Mutations in a minibinder against a bacterial DUF2470 domain-containing protein

The target is a DUF2470 domain-containing protein from bacteria.

Target sequence: MKIISSKTSERVCKHMNKDHIESVHKYLRHYGKISKFKEAYLEEISSQFMRIKYDGKYKIINFKNEISEEEIHETLVSMIREIE

Starting binder sequence: NNSFISEALRLQISLLLYEPPEDEGEFKRLLRKALGGVDKKERKKIYKKALKIYKKKMKKKKKKKKKKKKN

Folding the sequences together gives this model.
């Protein structure tokens, strides 16, 4: 069983929203299949999914496998690499 | 110039610098690994810049730890 603390989720989401909002938008478009939105922000990363808030709604994007805290960075990077 | 830094690579280095390992040797190893596919000239440039940012960040981190030990 893998657990990602709320503190880790909050730190990573804050960083992604501040410095990598273009990546957040790509996650939503590519994996979430949402192509039209005015605003989107990463709200949560759990061991099983990321949750993106867009225009007052939420989209859950499941990871291929359950991830640990140590795997968060690699997961975020690999998901962008897959889109490239 | 759009040929040398992918979004994935920029994100990878950014995340490494956001939550860097305490050990500089481990940071250097991870940074070299991330840059393995990058052209030699760009690799040197990025490595130098990222290492400078790391060292500055770790210096600030040590100062904050000293102040917090009162608690």
């Amino acid at each position: 069983m893998k657990i990602i603390s709320s503190k880790t989720s909050e730190r990573v989401c804050k960083h992604m929203n501040k410095d990598h909002i273009e990546s957040v938008h790509k996650y939503l478009r590519h994996y979430g299949k949402i192509s039209k939105f005015k605003e989107a922000y990463l709200e949560e990363i759990s061991s099983q999914f990321m949750r993106i808030k867009y225009d007052g709604k939420y989209k859950i994007i499941n990871f291929k496998n359950e991830i640990s805290e140590e795997e968060i960075h690699e997961t975020l990077v690999s998901m962008i690499r897959e889109i490239e | 110039n759009n040929s040398f830094i992918s979004e994935a690579l920029r994100l990878q280095i950014s995340l490494l610098l956001y939550e860097p390992p305490e050990d500089e040797g481990e940071f250097k190893r991870l940074l070299r690994k991330a840059l393995g596919g990058v052209d030699k000239k760009e690799r040197k440039k990025i490595y130098k810049k990222a290492l400078k940012i790391y060292k500055k960040k770790m210096k600030k981190k040590k100062k904050k730890k000293k102040k917090k030990k009162k608690n």

All structures and effects on binding described here are computed predictions, not measurements.

The first variant, E7→D + L11→T, underperforms the starting design in silico by a wide margin. In that baseline, both positions lie on the binder's first helix: E7 hydrogen-bonds to target S23 and forms a salt bridge with K26, while L11 rests against target M16, H20, L76 and V77. The variant cannot be placed reliably on the target. A shorter acid and a smaller, more polar residue plausibly fit these sites poorly, but their effects cannot be separated.

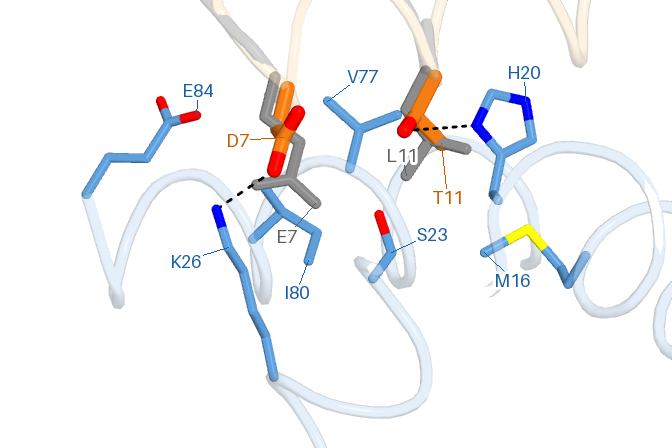
E7→D + L11→T, with old side chains in gray, new ones in orange and target residues, including M16, S23 and K26, in blue. The close-ups each come from a single predicted structure, whose polar contacts are dashed; the description keeps to bonds found in a majority of the models.

F4→G + Q12→E performs about level with the baseline. Binder loop position 4 has no lasting target contact with either residue. On the first helix, position 12 stays against target V77 and trades a hydrogen bond to target R81 for a salt bridge, without evident benefit.

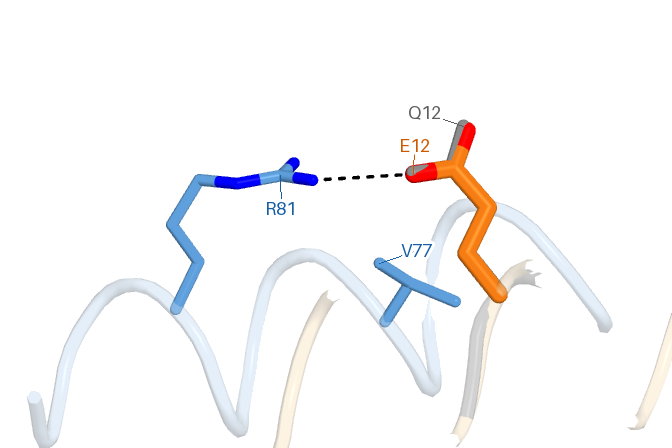
Q12→E beside target V77 and R81.

L11→F + Q12→E severely underperforms in silico, and its binding mode is uncertain. Since Q12→E is tolerated in the preceding variant, suspicion falls on L11→F. A rigid aromatic ring may not fit where leucine sits among target M16, H20, L76 and V77.

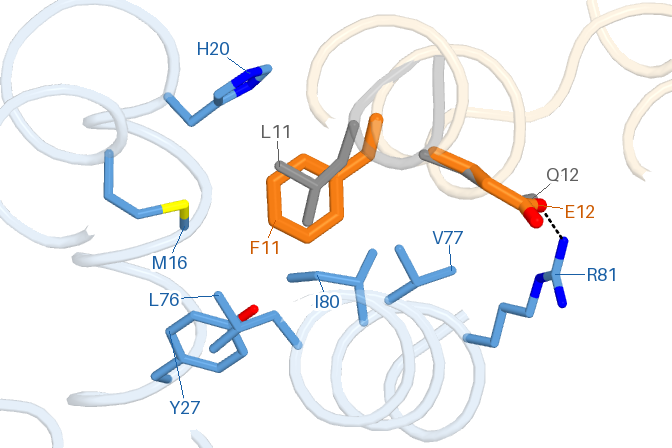
L11→F + Q12→E with target residues including M16, H20, L76, V77 and R81.

Y18→F + E19→D outperforms the baseline in silico, and both mutations are carried forward. At the end of the binder's first helix, F18 gives up tyrosine's hydrogen bond to the backbone of target R11, but now touches V12 as well as R11 and H15. In the adjoining loop, binder D19 preserves the salt bridge to target R11 and the hydrogen bond and packing with H73. Better nonpolar packing may explain the gain, although neither mutation is tested alone.

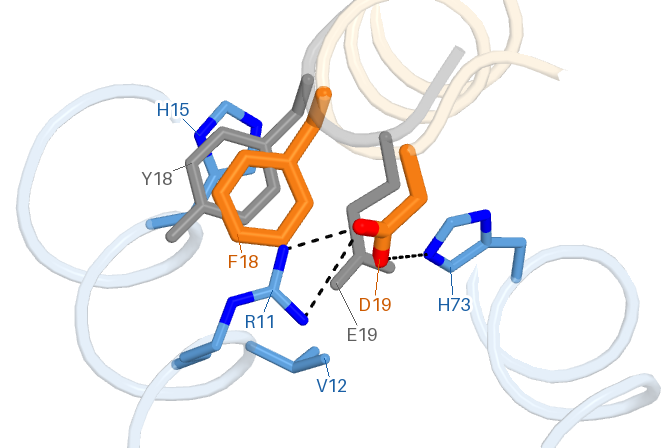
Y18→F + E19→D against target R11, V12, H15 and H73.

With S14→D + D19→F, the binder greatly underperforms the new baseline in silico. On the first helix, D14 keeps serine's hydrogen bonds to target H15 and H20 but brings a negative charge near the target's own D19. Binder F19 lies against target R11, V12 and H73, without the former salt bridge or hydrogen bond. Binder R10 also loses its hydrogen bonds to target H20 and the backbone of target D19. Both repulsion and lost polar pairing could contribute.

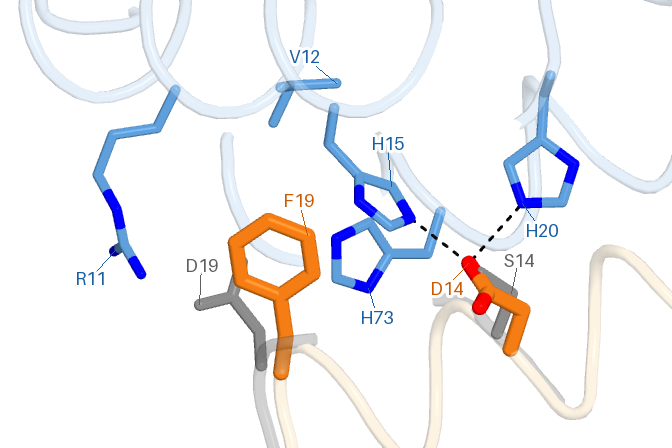
S14→D + D19→F with target R11, V12, H15, H20 and H73.

I5→L + Q12→E + I53→K + K70→N leaves predicted performance essentially unchanged. Binder position 5, in a loop, and positions 53 and 70, in the third helix, make no persistent target contact. E12 again pairs with target R81, while binder R10 loses its hydrogen bonds to target H20 and the target D19 backbone, possibly offsetting any gain.

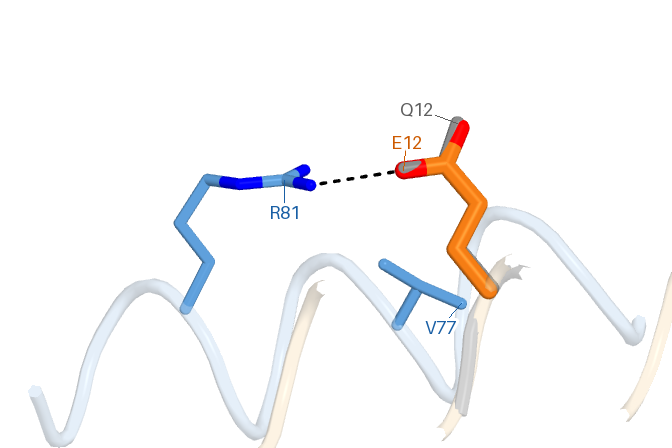
Q12→E next to target V77 and R81.

E7→F + L11→G underperforms heavily in silico and yields no dependable model of the complex. Phenylalanine cannot reproduce glutamate's polar side-chain bonds to target S23 and K26, and glycine offers nothing to the largely nonpolar patch that leucine covers. Either loss could be responsible.

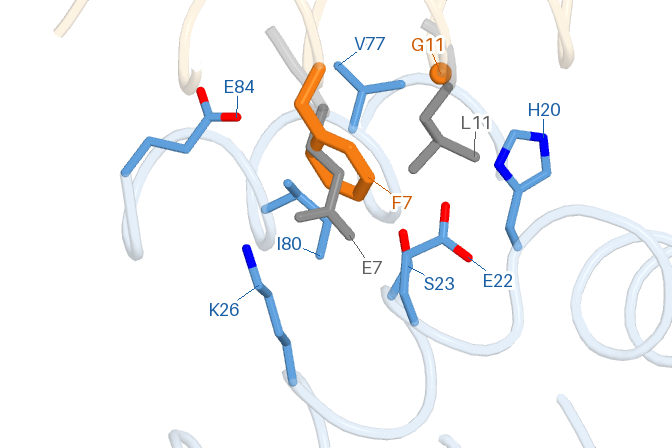
E7→F + L11→G laid onto the baseline pose, near target H20, S23, K26, V77 and I80.

The variant R10→H + L11→N + S14→T + F18→Q also underperforms by a large margin in silico. In the baseline, these first-helix residues supply the salt bridge to target E22, hydrogen bonds to H15 and H20, and packing around M16 and V12. The new contacts are unknown because the variant's placement is unreliable. Polar asparagine at binder position 11 is a plausible cause, in line with the other leucine replacements there, but it is not isolated.

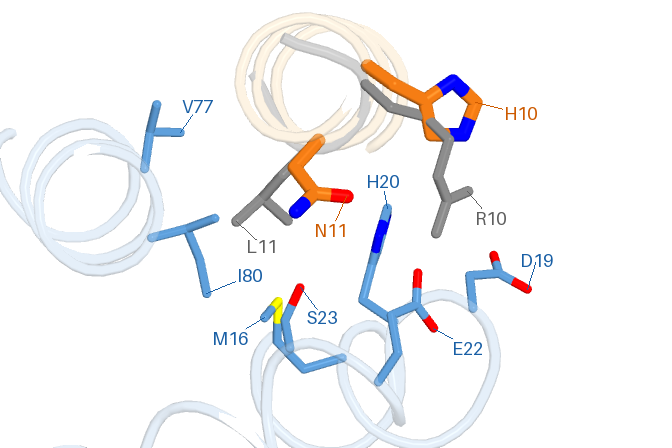
L11→N and R10→H laid onto the baseline pose, near target M16, D19, H20, E22 and V77.

E42→L + K44→R roughly matches the baseline. Both positions belong to the binder's third helix and form no stable contact with the target before or after mutation.

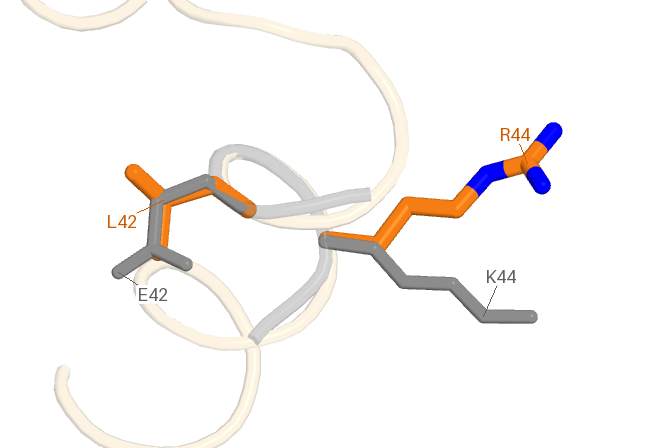
E42→L + K44→R, with no target residue close enough to draw.

P20→A + K70→N makes no appreciable difference either. Binder position 20 directly follows D19 in the loop, yet neither it nor position 70 engages the target consistently.

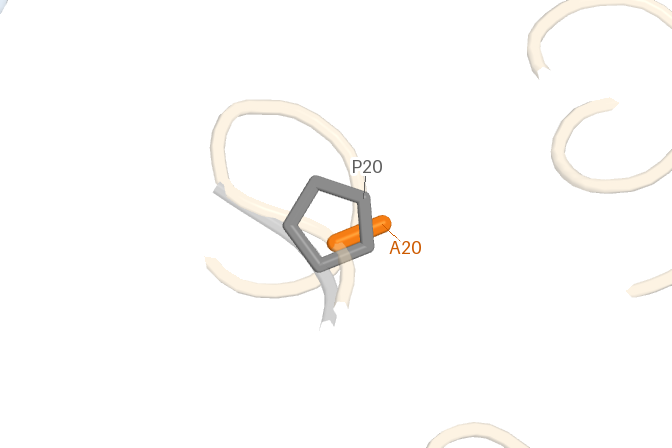
P20→A, with no target residue in range.

N1→Q + R10→K + L15→F + F18→D underperforms the baseline in silico. On the first helix, F15 extends leucine's contacts with target H73 and L76 to H15, M16 and V77. However, binder K10 only grazes target H20, lacking arginine's hydrogen bonds and salt bridge, and D18 retains only target H15. Binder D19 also loses its salt bridge to target R11 and its packing on H73, while position 1 remains outside the interface. These losses appear to outweigh anything the larger residue at position 15 offers.

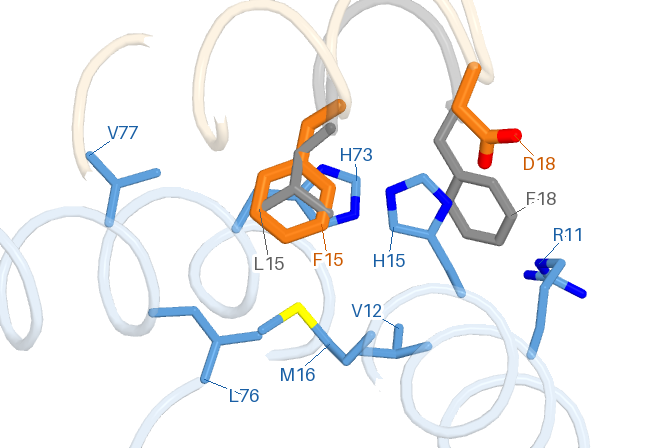
L15→F and F18→D among target R11, V12, H15, M16, H73, L76 and V77.

A binder carrying N1→M + F18→H likewise underperforms in silico. Its first residue still makes no regular contact. H18 stays against target R11 and H15 but loses V12, and binder R10 loses its hydrogen bond to the backbone of target D19. This supports the inference that position 18 benefits from a nonpolar ring that reaches V12.

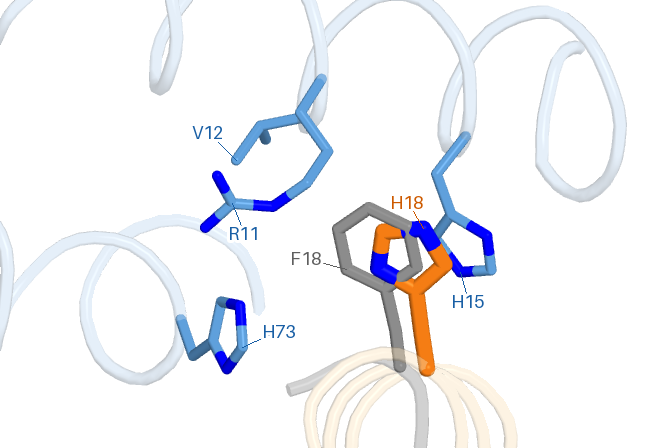
F18→H beside target R11, V12, H15 and H73.

E7→G + L15→V underperforms sharply in silico. Binder G7 keeps only the backbone hydrogen bond to target E84, losing the interactions with S23, K26 and I80. Removing the charge near target E22 evidently does not compensate. The shorter binder V15 touches target H73 but no longer L76, so both truncations may matter.

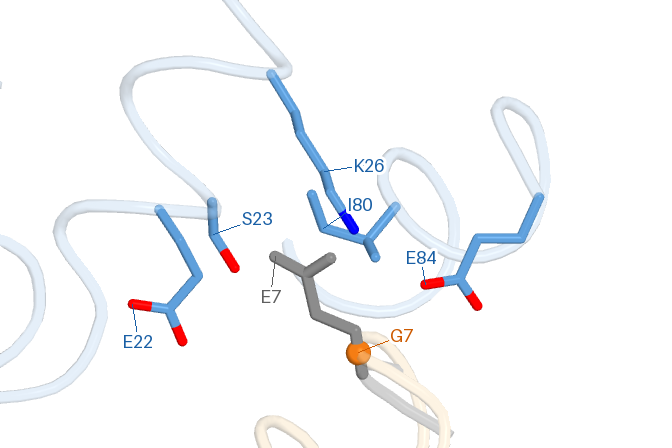
E7→G with target E22, S23, K26, I80 and E84.

F4→G + L9→V + Q12→E + E42→L outperforms the baseline in silico and replaces it, with all four mutations retained. Of these positions, only binder E12 contacts the target steadily, lying against V77 and turning the hydrogen bond to R81 into a salt bridge. That charge pairing is chemically sensible, but earlier variants containing Q12→E, F4→G or E42→L show no gain. L9→V, on the first helix, is the only mutation not seen before. The contacts alone do not explain the improvement.

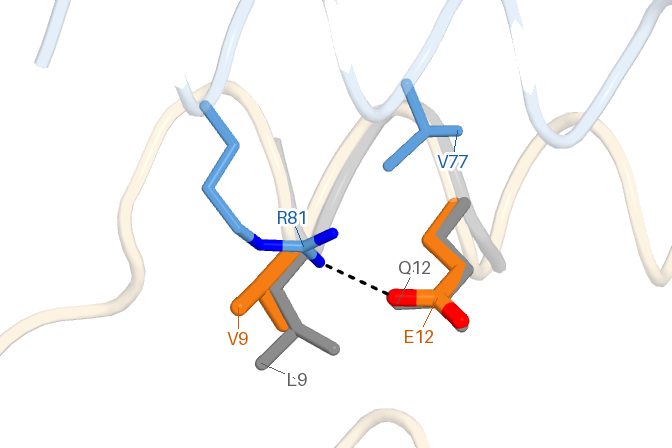
Q12→E and L9→V, shown with target V77 and R81.

I5→L + I53→K performs on a par with this baseline. Neither the binder's loop position 5 nor its third-helix position 53 gains a lasting target contact.

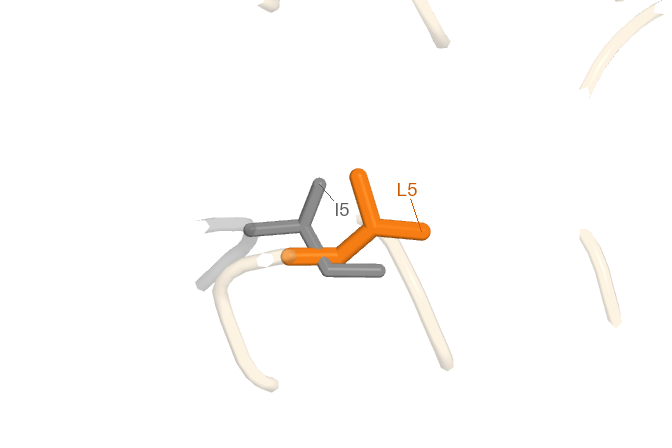
I5→L, with no target residue near enough to show.

S3→P + L30→R is similarly neutral. The mutations lie in the binder's opening loop and second helix, where neither the old nor the new residues engage the target steadily.

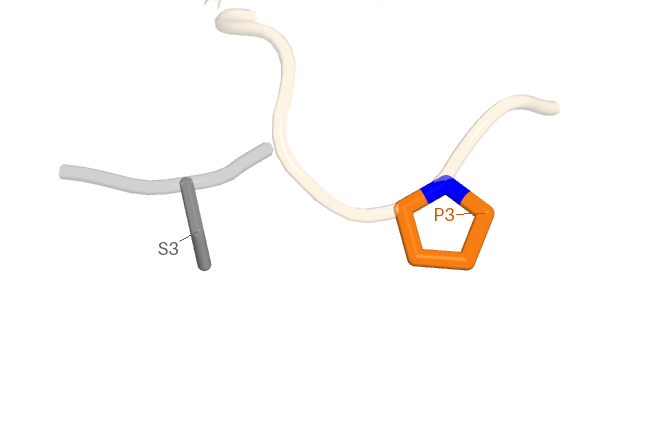
S3→P, with the old binder laid onto the new pose and no target residue in range.

The best design overall carries F4→G + L9→V + Q12→E + Y18→F + E19→D + E42→L. It outperforms the starting design in silico, and its interface is predicted with confidence.

Final binder sequence: NNSGISEAVRLEISLLLFDPPEDEGEFKRLLRKALGGVDKKLRKKIYKKALKIYKKKMKKKKKKKKKKKKN

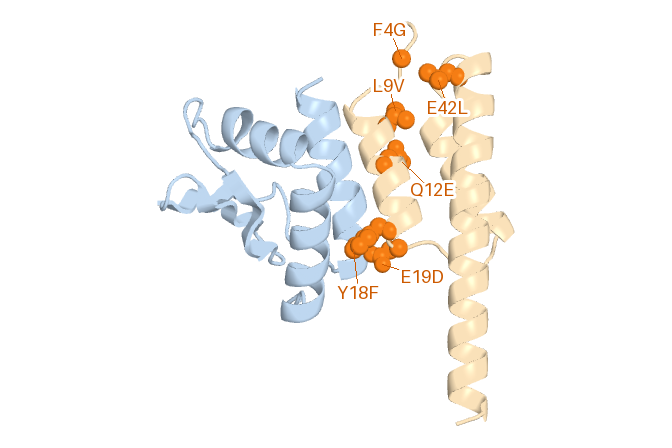
The final complex, with the target in pale blue, the binder in pale orange and side chains that differ from the start as orange spheres.

The predictions favor an interface carried by the binder's first helix and the loop residue just after it. At its center they favor leucine at position 11, against target M16, H20, L76 and V77. Every variant with a smaller, polar or aromatic replacement fares far worse, though each has other mutations too. The best design flanks this leucine with A8 against target I80 and R81, and L15 against target H73 and L76. At position 18, a nonpolar ring reaching target V12 appears preferable to polar or charged residues.

Around this nonpolar center, the predictions favor complementary charges: binder E7 with target K26, binder R10 with target E22, and an acid at binder position 19 with target R11. Either glutamate or glutamine at position 12 suits target R81, and neutral S14 hydrogen-bonds to target H15 and H20. The combined mutations argue against shortening positions 7 and 15, placing an acid at position 14 near target D19, or giving up the salt bridges. Mutations outside the interface mostly leave predicted binding unchanged.